The binder covers a surface of a Streptomyces Mutator family transposase made up of the first β-strand of the chain shown and an adjoining, largely nonpolar patch of helix, loop and strand residues.

Target sequence: MVRAFLEVDRATMGPERLAAKLRAYARLHHYAPTPVGRRRAVETVQEEWRRHYPLFPRLLFVLDGTGTAGIDNRLRALHAADVDLSVALFLREVTVLAAPMTDLLQHGPAAAVWRPVRDPEQRVGWME

Starting sequence of the 64-residue minibinder: MKLHAIAYDRITRITSYAWKEGDKLNVMDIYGDDAKLTYFEGKEIVDRVLDKFKEPQFDVEYFN

This is the structural model for those sequences.
């Protein structure tokens, strides 16, 4: 069994709202609880998500309610979010993909319908 | 991989899209803006996952 986090964007908000969701996941990936008391000097404090997953799940955006230009704008906003250092680090470690809902319905999520946020010219399946 | 079923759970309000090819299944579960995508492989687990849609709380459309 393989699983991914998925966000559905229905184009009711602008592309900057989608970029904000990406930043929130980057914070989730980076978050480690601050221990109370004397433990500050130990090795790297472990990120909270590691309590739940052996690897951070892939992040998939399903884009609905807009045409080709709206999809491209959203991919551009997601790609441009890497000016934030936490997002840049997140994108190096976690696969983040976006695809139109119509392509998923027509071809299935295993088909090469997903565009990586790091390299939006590529097309991949969701488990590649 | 072809769309096999769309199932609506009347209790949880989750909509499930299932794409199937042989013993391989992709399920996308959607609730509002929240969703997940899960891959299953193997006849036993694929059959078990799809059998859940037979429960009376589901409205299911099957595709061929």
């Amino acid at each position: 069994m393989v699983r991914a986090f998925l966000e559905v964007d229905r184009a009711t908000m602008g592309p900057e709202r989608l970029a904000a969701k990406l930043r929130a996941y980057a914070r989730l990936h980076h978050y480690a609880p601050t221990p109370v008391g004397r433990r500050r000097a130990v090795e790297t404090v472990q990120e909270e998500w590691r309590r739940h997953y052996p690897l951070f799940p892939r992040l998939l955006f399903v884009l609905d309610g807009t045409g080709t230009a709206g999809i491209d704008n959203r991919l551009r906003a997601l790609h441009a979010a890497d000016v934030d250092l936490s997002v840049a680090l997140f994108l190096r470690e976690v696969t983040v993909l976006a695809a139109p809902m119509t392509d998923l319905l027509q071809h299935g999520p295993a088909a090469a319908v997903w565009r990586p946020v790091r390299d939006p010219e590529q097309r991949v399946g969701w488990m590649e | 991989m072809k769309l096999h079923a769309i199932a609506y759970d009347r209790i949880t309000r989750i909509t499930s899209y299932a794409w199937k090819e042989g013993d391989k299944l992709n399920v996308m579960d959607i609730y509002g803006d929240d969703a997940k995508l899960t891959y299953f492989e193997g006849k036993e687990i694929v059959d078990r996952v799809l059998d859940k849609f037979k429960e009376p709380q589901f409205d299911v459309e099957y595709f061929n």

The binder's fourth strand and the loop before it pair with the target strand through backbone hydrogen bonds to Val2, Ala4, Leu6 and Val8. Its second and third strands lie over the patch around target Met101, Leu104, Leu105 and Pro109. All structures and outcomes described here are computed, and none has been confirmed by experiment. Each round makes one substitution in the running best, initially the starting design.

## Round 1: Trp19Ile

Binder Trp19, in the second strand, hydrogen-bonds to the backbone of target Leu104 and rests against Leu104, Leu105, Gly108 and Pro109. Should Trp19Ile be made, recognition of the target is predicted to deteriorate sharply. No reliable bound arrangement emerges, probably because isoleucine supplies neither the broad face of the indole nor its hydrogen-bond donor. Trp19 stays.

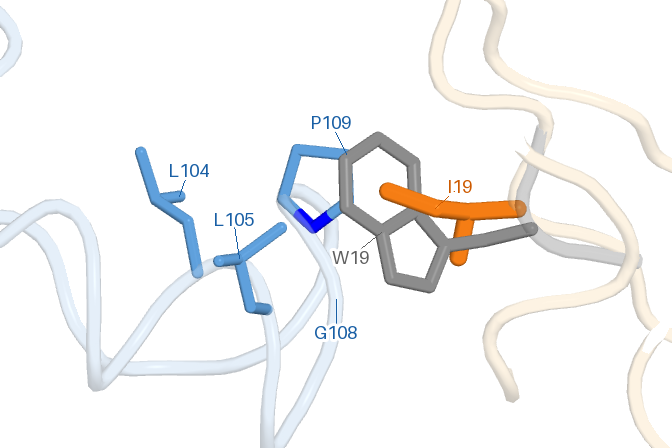
Trp19Ile, with the old side chain in gray, the new one in orange, and target Leu104, Leu105, Gly108 and Pro109 in blue. Throughout, dashed lines are the polar contacts of just the one model drawn; the text counts only contacts that most of the models share.

## Round 2: Ile30Leu

In the binder's third strand, Ile30 sits against target Val8. Carrying Ile30Leu, the binder is expected to attach less firmly. Leucine only grazes target Val8 and Arg10. The isomers are equal in size, so shape seems to matter, and β-branched isoleucine is also generally better suited to a strand. Ile30 is retained.

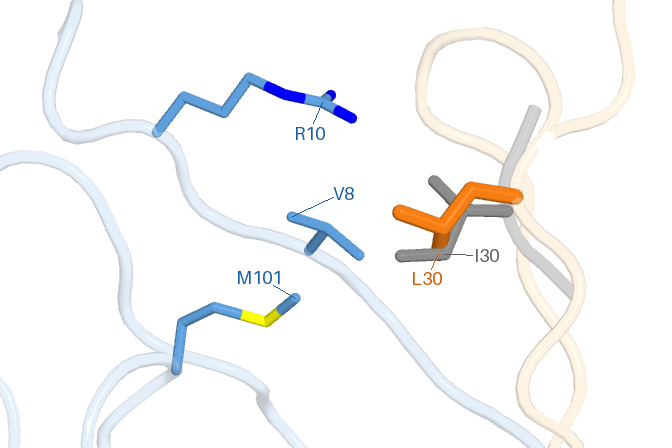
Ile30Leu beside target Val8, Arg10 and Met101.

## Round 3: Leu3His

Leu3, in the binder's first strand, makes only glancing contact with target Leu105. The model suggests that Leu3His leaves affinity lower than before. The variant cannot be placed on the target with confidence and is set aside. So light a contact hardly explains the loss, although a polar residue here might disturb the binder's own packing.

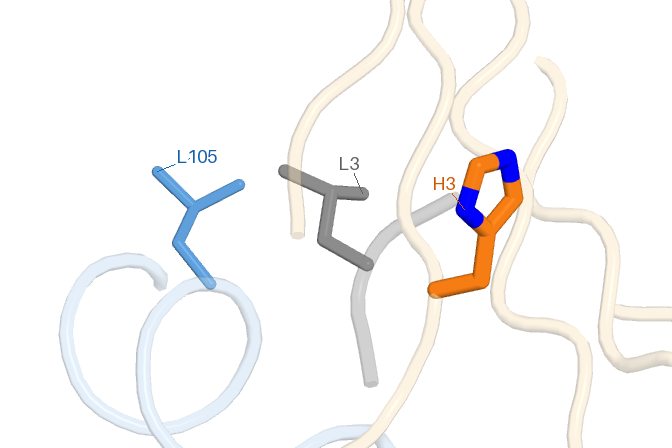
Leu3His near target Leu105, with the variant superimposed on the earlier design's pose.

## Round 4: Leu37Val

Binder Leu37, in the fourth strand, pairs with the backbone of target Ala4 and sets its side chain among Leu6, Leu60, Pro109 and Trp126. Should Leu37Val be made, predicted recognition deteriorates. The binding mode becomes uncertain, plausibly because the shorter valine underfills this hydrophobic pocket. The starting design remains the running best.

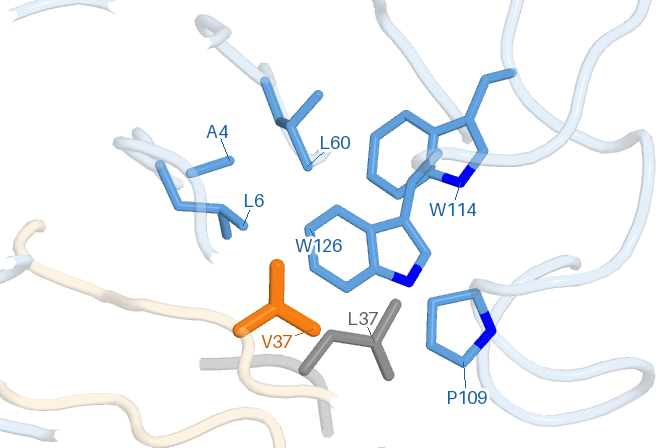
Leu37Val among target Ala4, Leu6, Leu60, Pro109, Trp114 and Trp126.

## Round 5: Asp34Lys

Asp34 opens the binder's fourth strand, close to the likewise negative target Glu7. Carrying Asp34Lys, the binder is predicted to attach more firmly. The lysine lies along Glu7 and forms a salt bridge with it, so the gain probably comes from turning repulsion into attraction. In this model, binder Asp33 also loses its salt bridge to target Arg10 and comes near Glu7. Asp34Lys enters the running best.

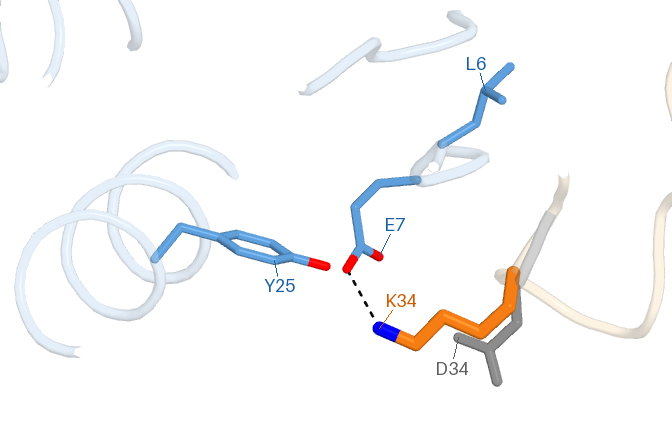
Asp34Lys with target Leu6, Glu7 and Tyr25.

## Round 6: Asp33Ile

Binder loop residue Asp33 shares a backbone hydrogen bond with target Val8 and, in the running best, forms a salt bridge with target Lys21 while lying near Glu7. The model suggests that Asp33Ile lowers affinity. Only the backbone bond survives. A nonpolar, β-branched side chain probably suits this loop and its charged surroundings poorly, and Asp33 is kept.

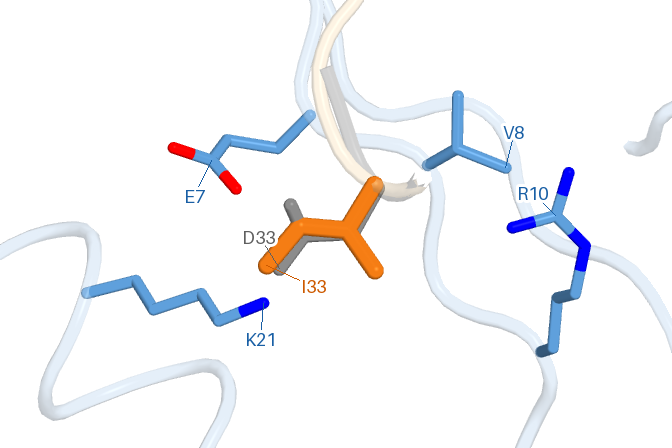
Asp33Ile with target Glu7, Val8, Arg10 and Lys21.

## Round 7: Ala35Leu

Ala35, in the binder's fourth strand, pairs with the backbone of target Leu6 and also nestles against that residue. Should Ala35Leu be made, recognition is expected to deteriorate severely. The prediction yields no trustworthy complex. There is probably too little room for leucine where the strands meet, and the substitution is dropped.

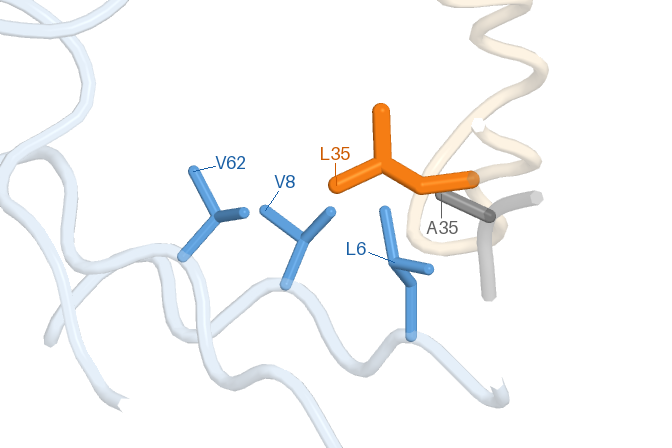
Ala35Leu with target Leu6, Val8 and Val62.

## Round 8: Ile30Phe

This round returns to binder Ile30 and its contact with target Val8. Carrying Ile30Phe, the binder is predicted to hold the target less firmly. The ring touches Val8 and reaches target Met101, and binder Met28 gains contact with target Leu104. However, binder Tyr17 leaves Met101, and binder Trp19 loses both its packing and its hydrogen bond to Leu104. The added bulk appears to displace more useful neighbours, so Ile30 stays.

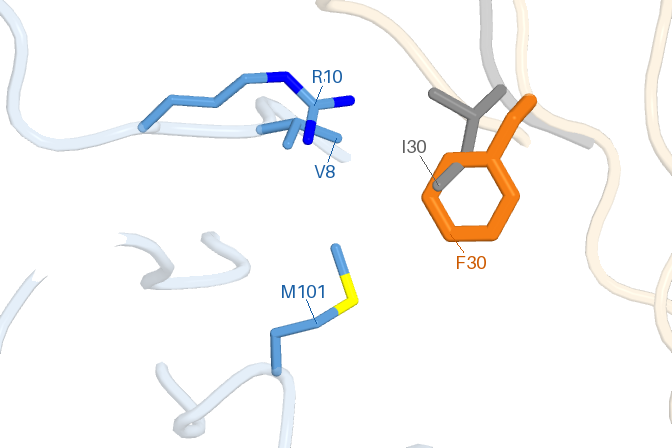
Ile30Phe beside target Val8, Arg10 and Met101.

## Round 9: Lys36Ile

Binder Lys36, in the fourth strand, only brushes target Ala4 and Leu6 in the running best. The model suggests that Lys36Ile leaves affinity higher than before. Isoleucine settles against target Arg3 and Phe5, and binder Thr38 gains a hydrogen bond to Arg3. Nonpolar packing, a greater preference for strands and the removal of a positive charge near Arg3 may all contribute. Lys36Ile is carried forward with Asp34Lys.

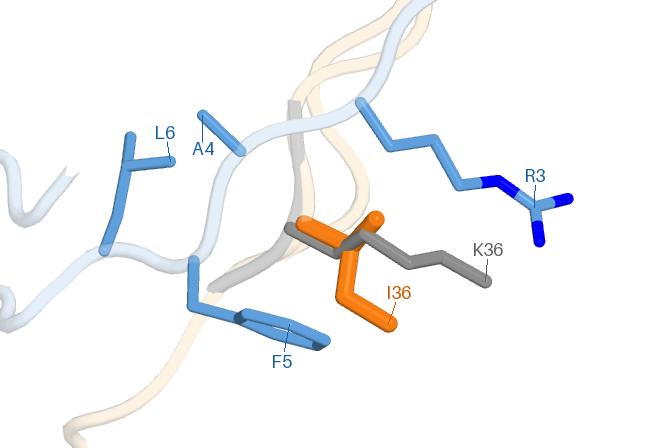
Lys36Ile with target Arg3, Ala4, Phe5 and Leu6.

## Round 10: Asp33Gln

In the current model, binder Asp33 keeps its backbone bond to target Val8, and its salt bridge is to target Arg10. Should Asp33Gln be made, recognition is predicted to continue essentially unaltered. Glutamine preserves the backbone bond without the salt bridge, and binder Thr38 no longer leans on target Arg3. Taken with Asp33Ile, this suggests that polarity or loop geometry matters more here than charge. The running best is unchanged.

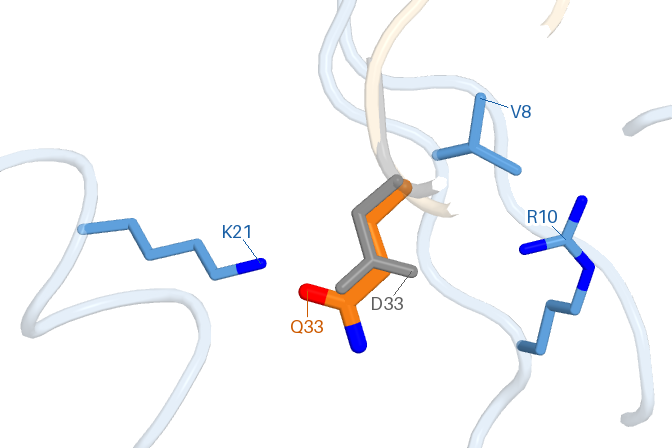
Asp33Gln with target Val8, Arg10 and Lys21.

## Round 11: Thr38Val

Thr38, in the binder's fourth strand, touches target Met1 and Arg3 and hydrogen-bonds to the latter. Carrying Thr38Val, the binder is expected to attach with about equal firmness. The similarly shaped valine touches both residues but lacks the hydrogen bond, and binder Ile36 loses contact with Arg3. The hydroxyl seems to add little, perhaps because water competes for it. The substitution is not adopted.

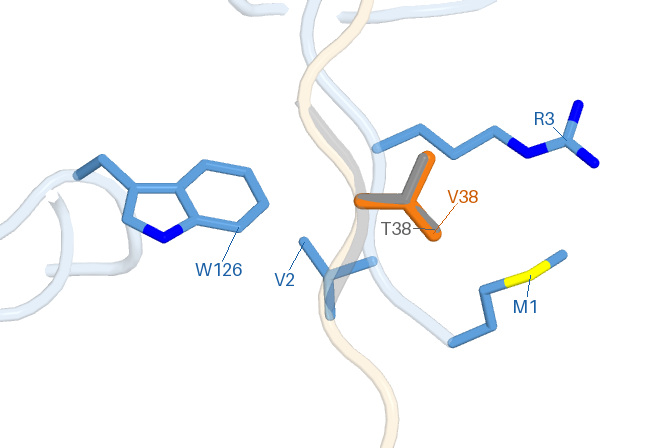
Thr38Val with target Met1, Val2, Arg3 and Trp126, the old binder superimposed on the new pose.

## Round 12: Leu37Phe

Binder Leu37, still paired with target Ala4, now lies against target Leu6, Pro109 and Trp126. The model suggests that Leu37Phe leaves affinity far lower than before. The ring keeps these contacts and adds target Leu60 and Trp114, but hydrogen bonds are lost from binder Asn26 to target Trp126 and from binder Thr38 to target Arg3. Phenylalanine probably overfills the pocket that valine underfills, and Leu37 remains.

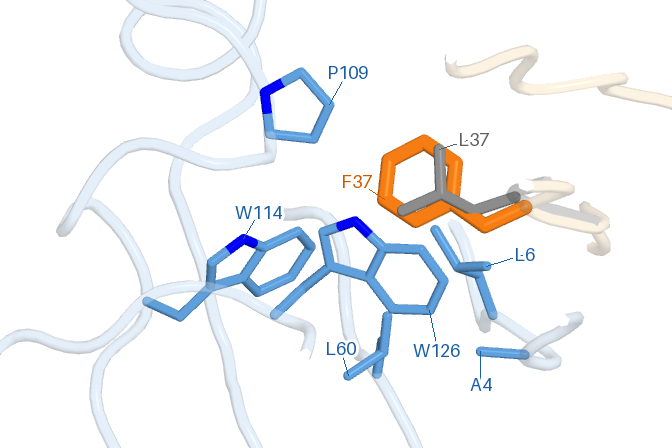
Leu37Phe among target Ala4, Leu6, Leu60, Pro109, Trp114 and Trp126.

## Round 13: Ala35Gly

Binder Ala35 meets target Leu6 through both backbone pairing and packing. Should Ala35Gly be made, recognition is predicted to improve greatly. Glycine keeps only the backbone bond, while binder Ile30 regains contact with target Val8 and binder Leu37 with target Leu60. Binder Thr38 loses its hydrogen bond to target Arg3.

Although glycine is usually unfavorable in strands, removing the methyl group may let the surfaces settle closer, consistent with the poor result for leucine here. Ala35Gly joins the running best.

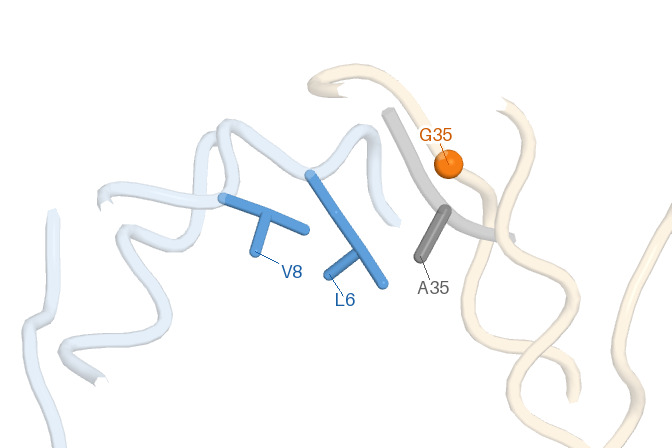
Ala35Gly with target Leu6 and Val8.

## Round 14: Met28Trp

Met28, in the binder's third strand, lies against target Leu6 and Met101. Carrying Met28Trp, the binder is expected to attach less firmly. Tryptophan additionally reaches target Val8 and Leu104, and binder Asp33 gains packing with Val8 and a salt bridge with target Arg10. As with Ile30Phe, however, binder Tyr17 parts from Met101, and binder Trp19 loses its hydrogen bond and packing with Leu104. The large ring probably crowds them away from the target helix. Met28 is retained.

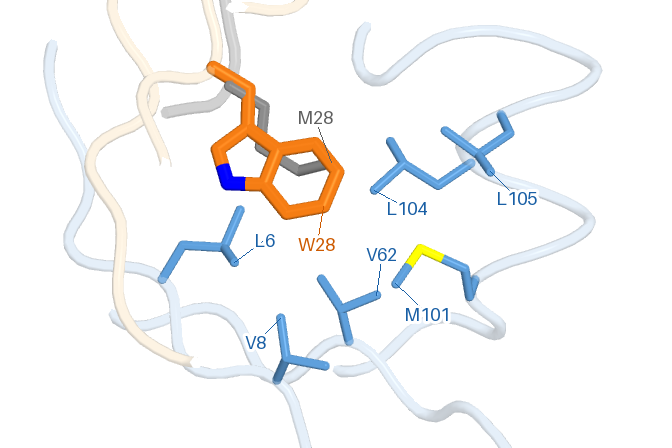
Met28Trp among target Leu6, Val8, Val62, Met101, Leu104 and Leu105.

## Round 15: Thr38Val

With Gly35 in place, binder Thr38 contacts target Met1 and Arg3 without a hydrogen bond. The model suggests that Thr38Val leaves affinity about where it was. Valine makes the same contacts, and binder Ile36 again slips off Arg3. Shape appears to count for more than the hydroxyl in this background too, and the running best keeps Thr38.

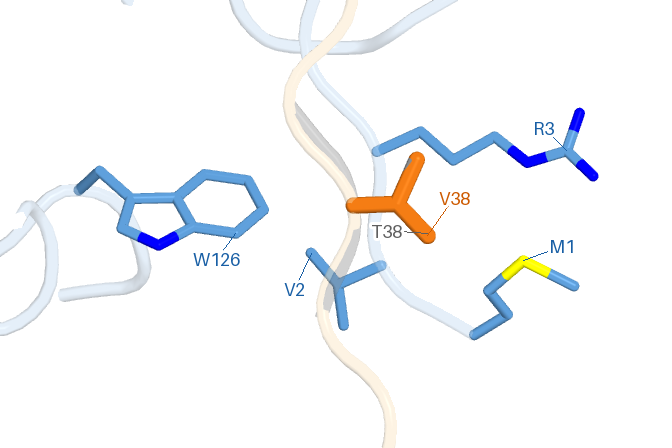
Thr38Val with target Met1, Val2, Arg3 and Trp126.

## Round 16: Ile36Leu

Binder Ile36 rests on target Arg3 and Phe5. Should Ile36Leu be made, predicted recognition continues much as before. Leucine covers the same residues, which suggests that this site accepts an aliphatic side chain with either branching pattern, unlike binder position 30. Ile36 stays.

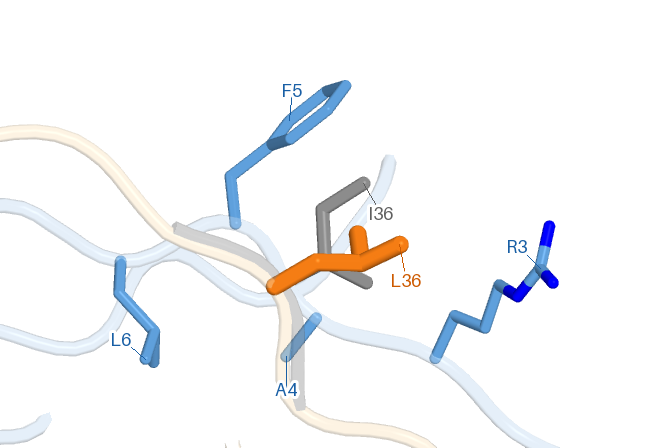
Ile36Leu with target Arg3, Ala4, Phe5 and Leu6.

## Round 17: Phe40Tyr

Phe40, in the binder's fourth strand, touches target Met1. Carrying Phe40Tyr, the binder is predicted to attach about as firmly as before. The ring still meets Met1, and the added hydroxyl finds no partner on the target, which probably explains the indifference. Phe40 is kept.

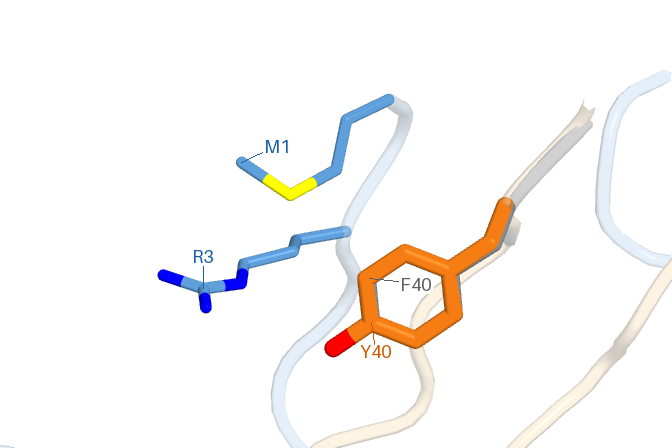
Phe40Tyr with target Met1 and Arg3.

## The overall best design and what the predictions favor

The best design of the series combines Asp34Lys, Ala35Gly and Lys36Ile. Its interface is modelled with confidence, and its predicted binding ranks far above that of the starting design.

Its sequence is: MKLHAIAYDRITRITSYAWKEGDKLNVMDIYGDKGILTYFEGKEIVDRVLDKFKEPQFDVEYFN

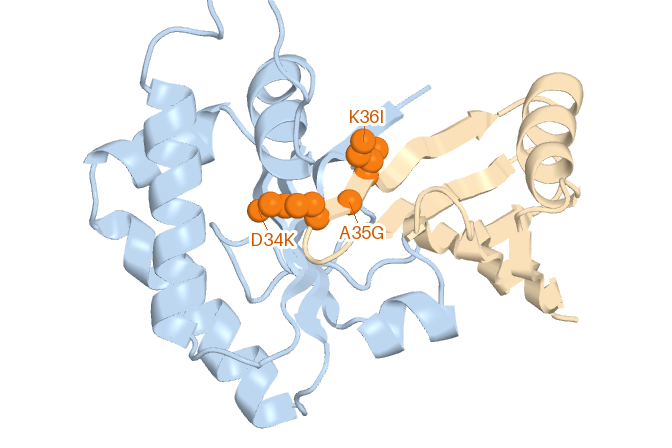
The whole final complex, with the target in pale blue, the binder in pale orange and the side chains that differ from the start as orange spheres.

The predictions favor a binder that pairs its backbone with target Val2, Ala4, Leu6 and Val8. Along the binder's pairing strand, they prefer a positive side chain at position 34 opposite target Glu7, glycine at 35 opposite target Leu6, and isoleucine or leucine at 36 over target Arg3 and Phe5. At 37, leucine fits the pocket of target Leu6, Leu60, Pro109 and Trp126 better than the smaller valine or the larger phenylalanine.

Beside that strand, they favor binder Trp19 against target Leu104 and Pro109, flexible Met28 against target Leu6 and Met101, and β-branched Ile30 against target Val8. Binder Tyr17, Asn26, Gly32 and Tyr39 also contact the target, but their preferences are untested. There is latitude at binder position 33 for aspartate or glutamine, at 38 for threonine or valine, and at 40 for phenylalanine or tyrosine.

In the binder, the predictions weigh most heavily against bulk at 35, phenylalanine at 37 and exchanging the indole at 19 for a smaller aliphatic group. They also disfavor a negative charge at 34, isoleucine at 33, lysine at 36, histidine at 3, leucine at 30 and aromatic rings at 28 or 30. On this surface, a larger ring can touch more of the target and still lower predicted affinity, apparently by costing its neighbours their packing and hydrogen bonds.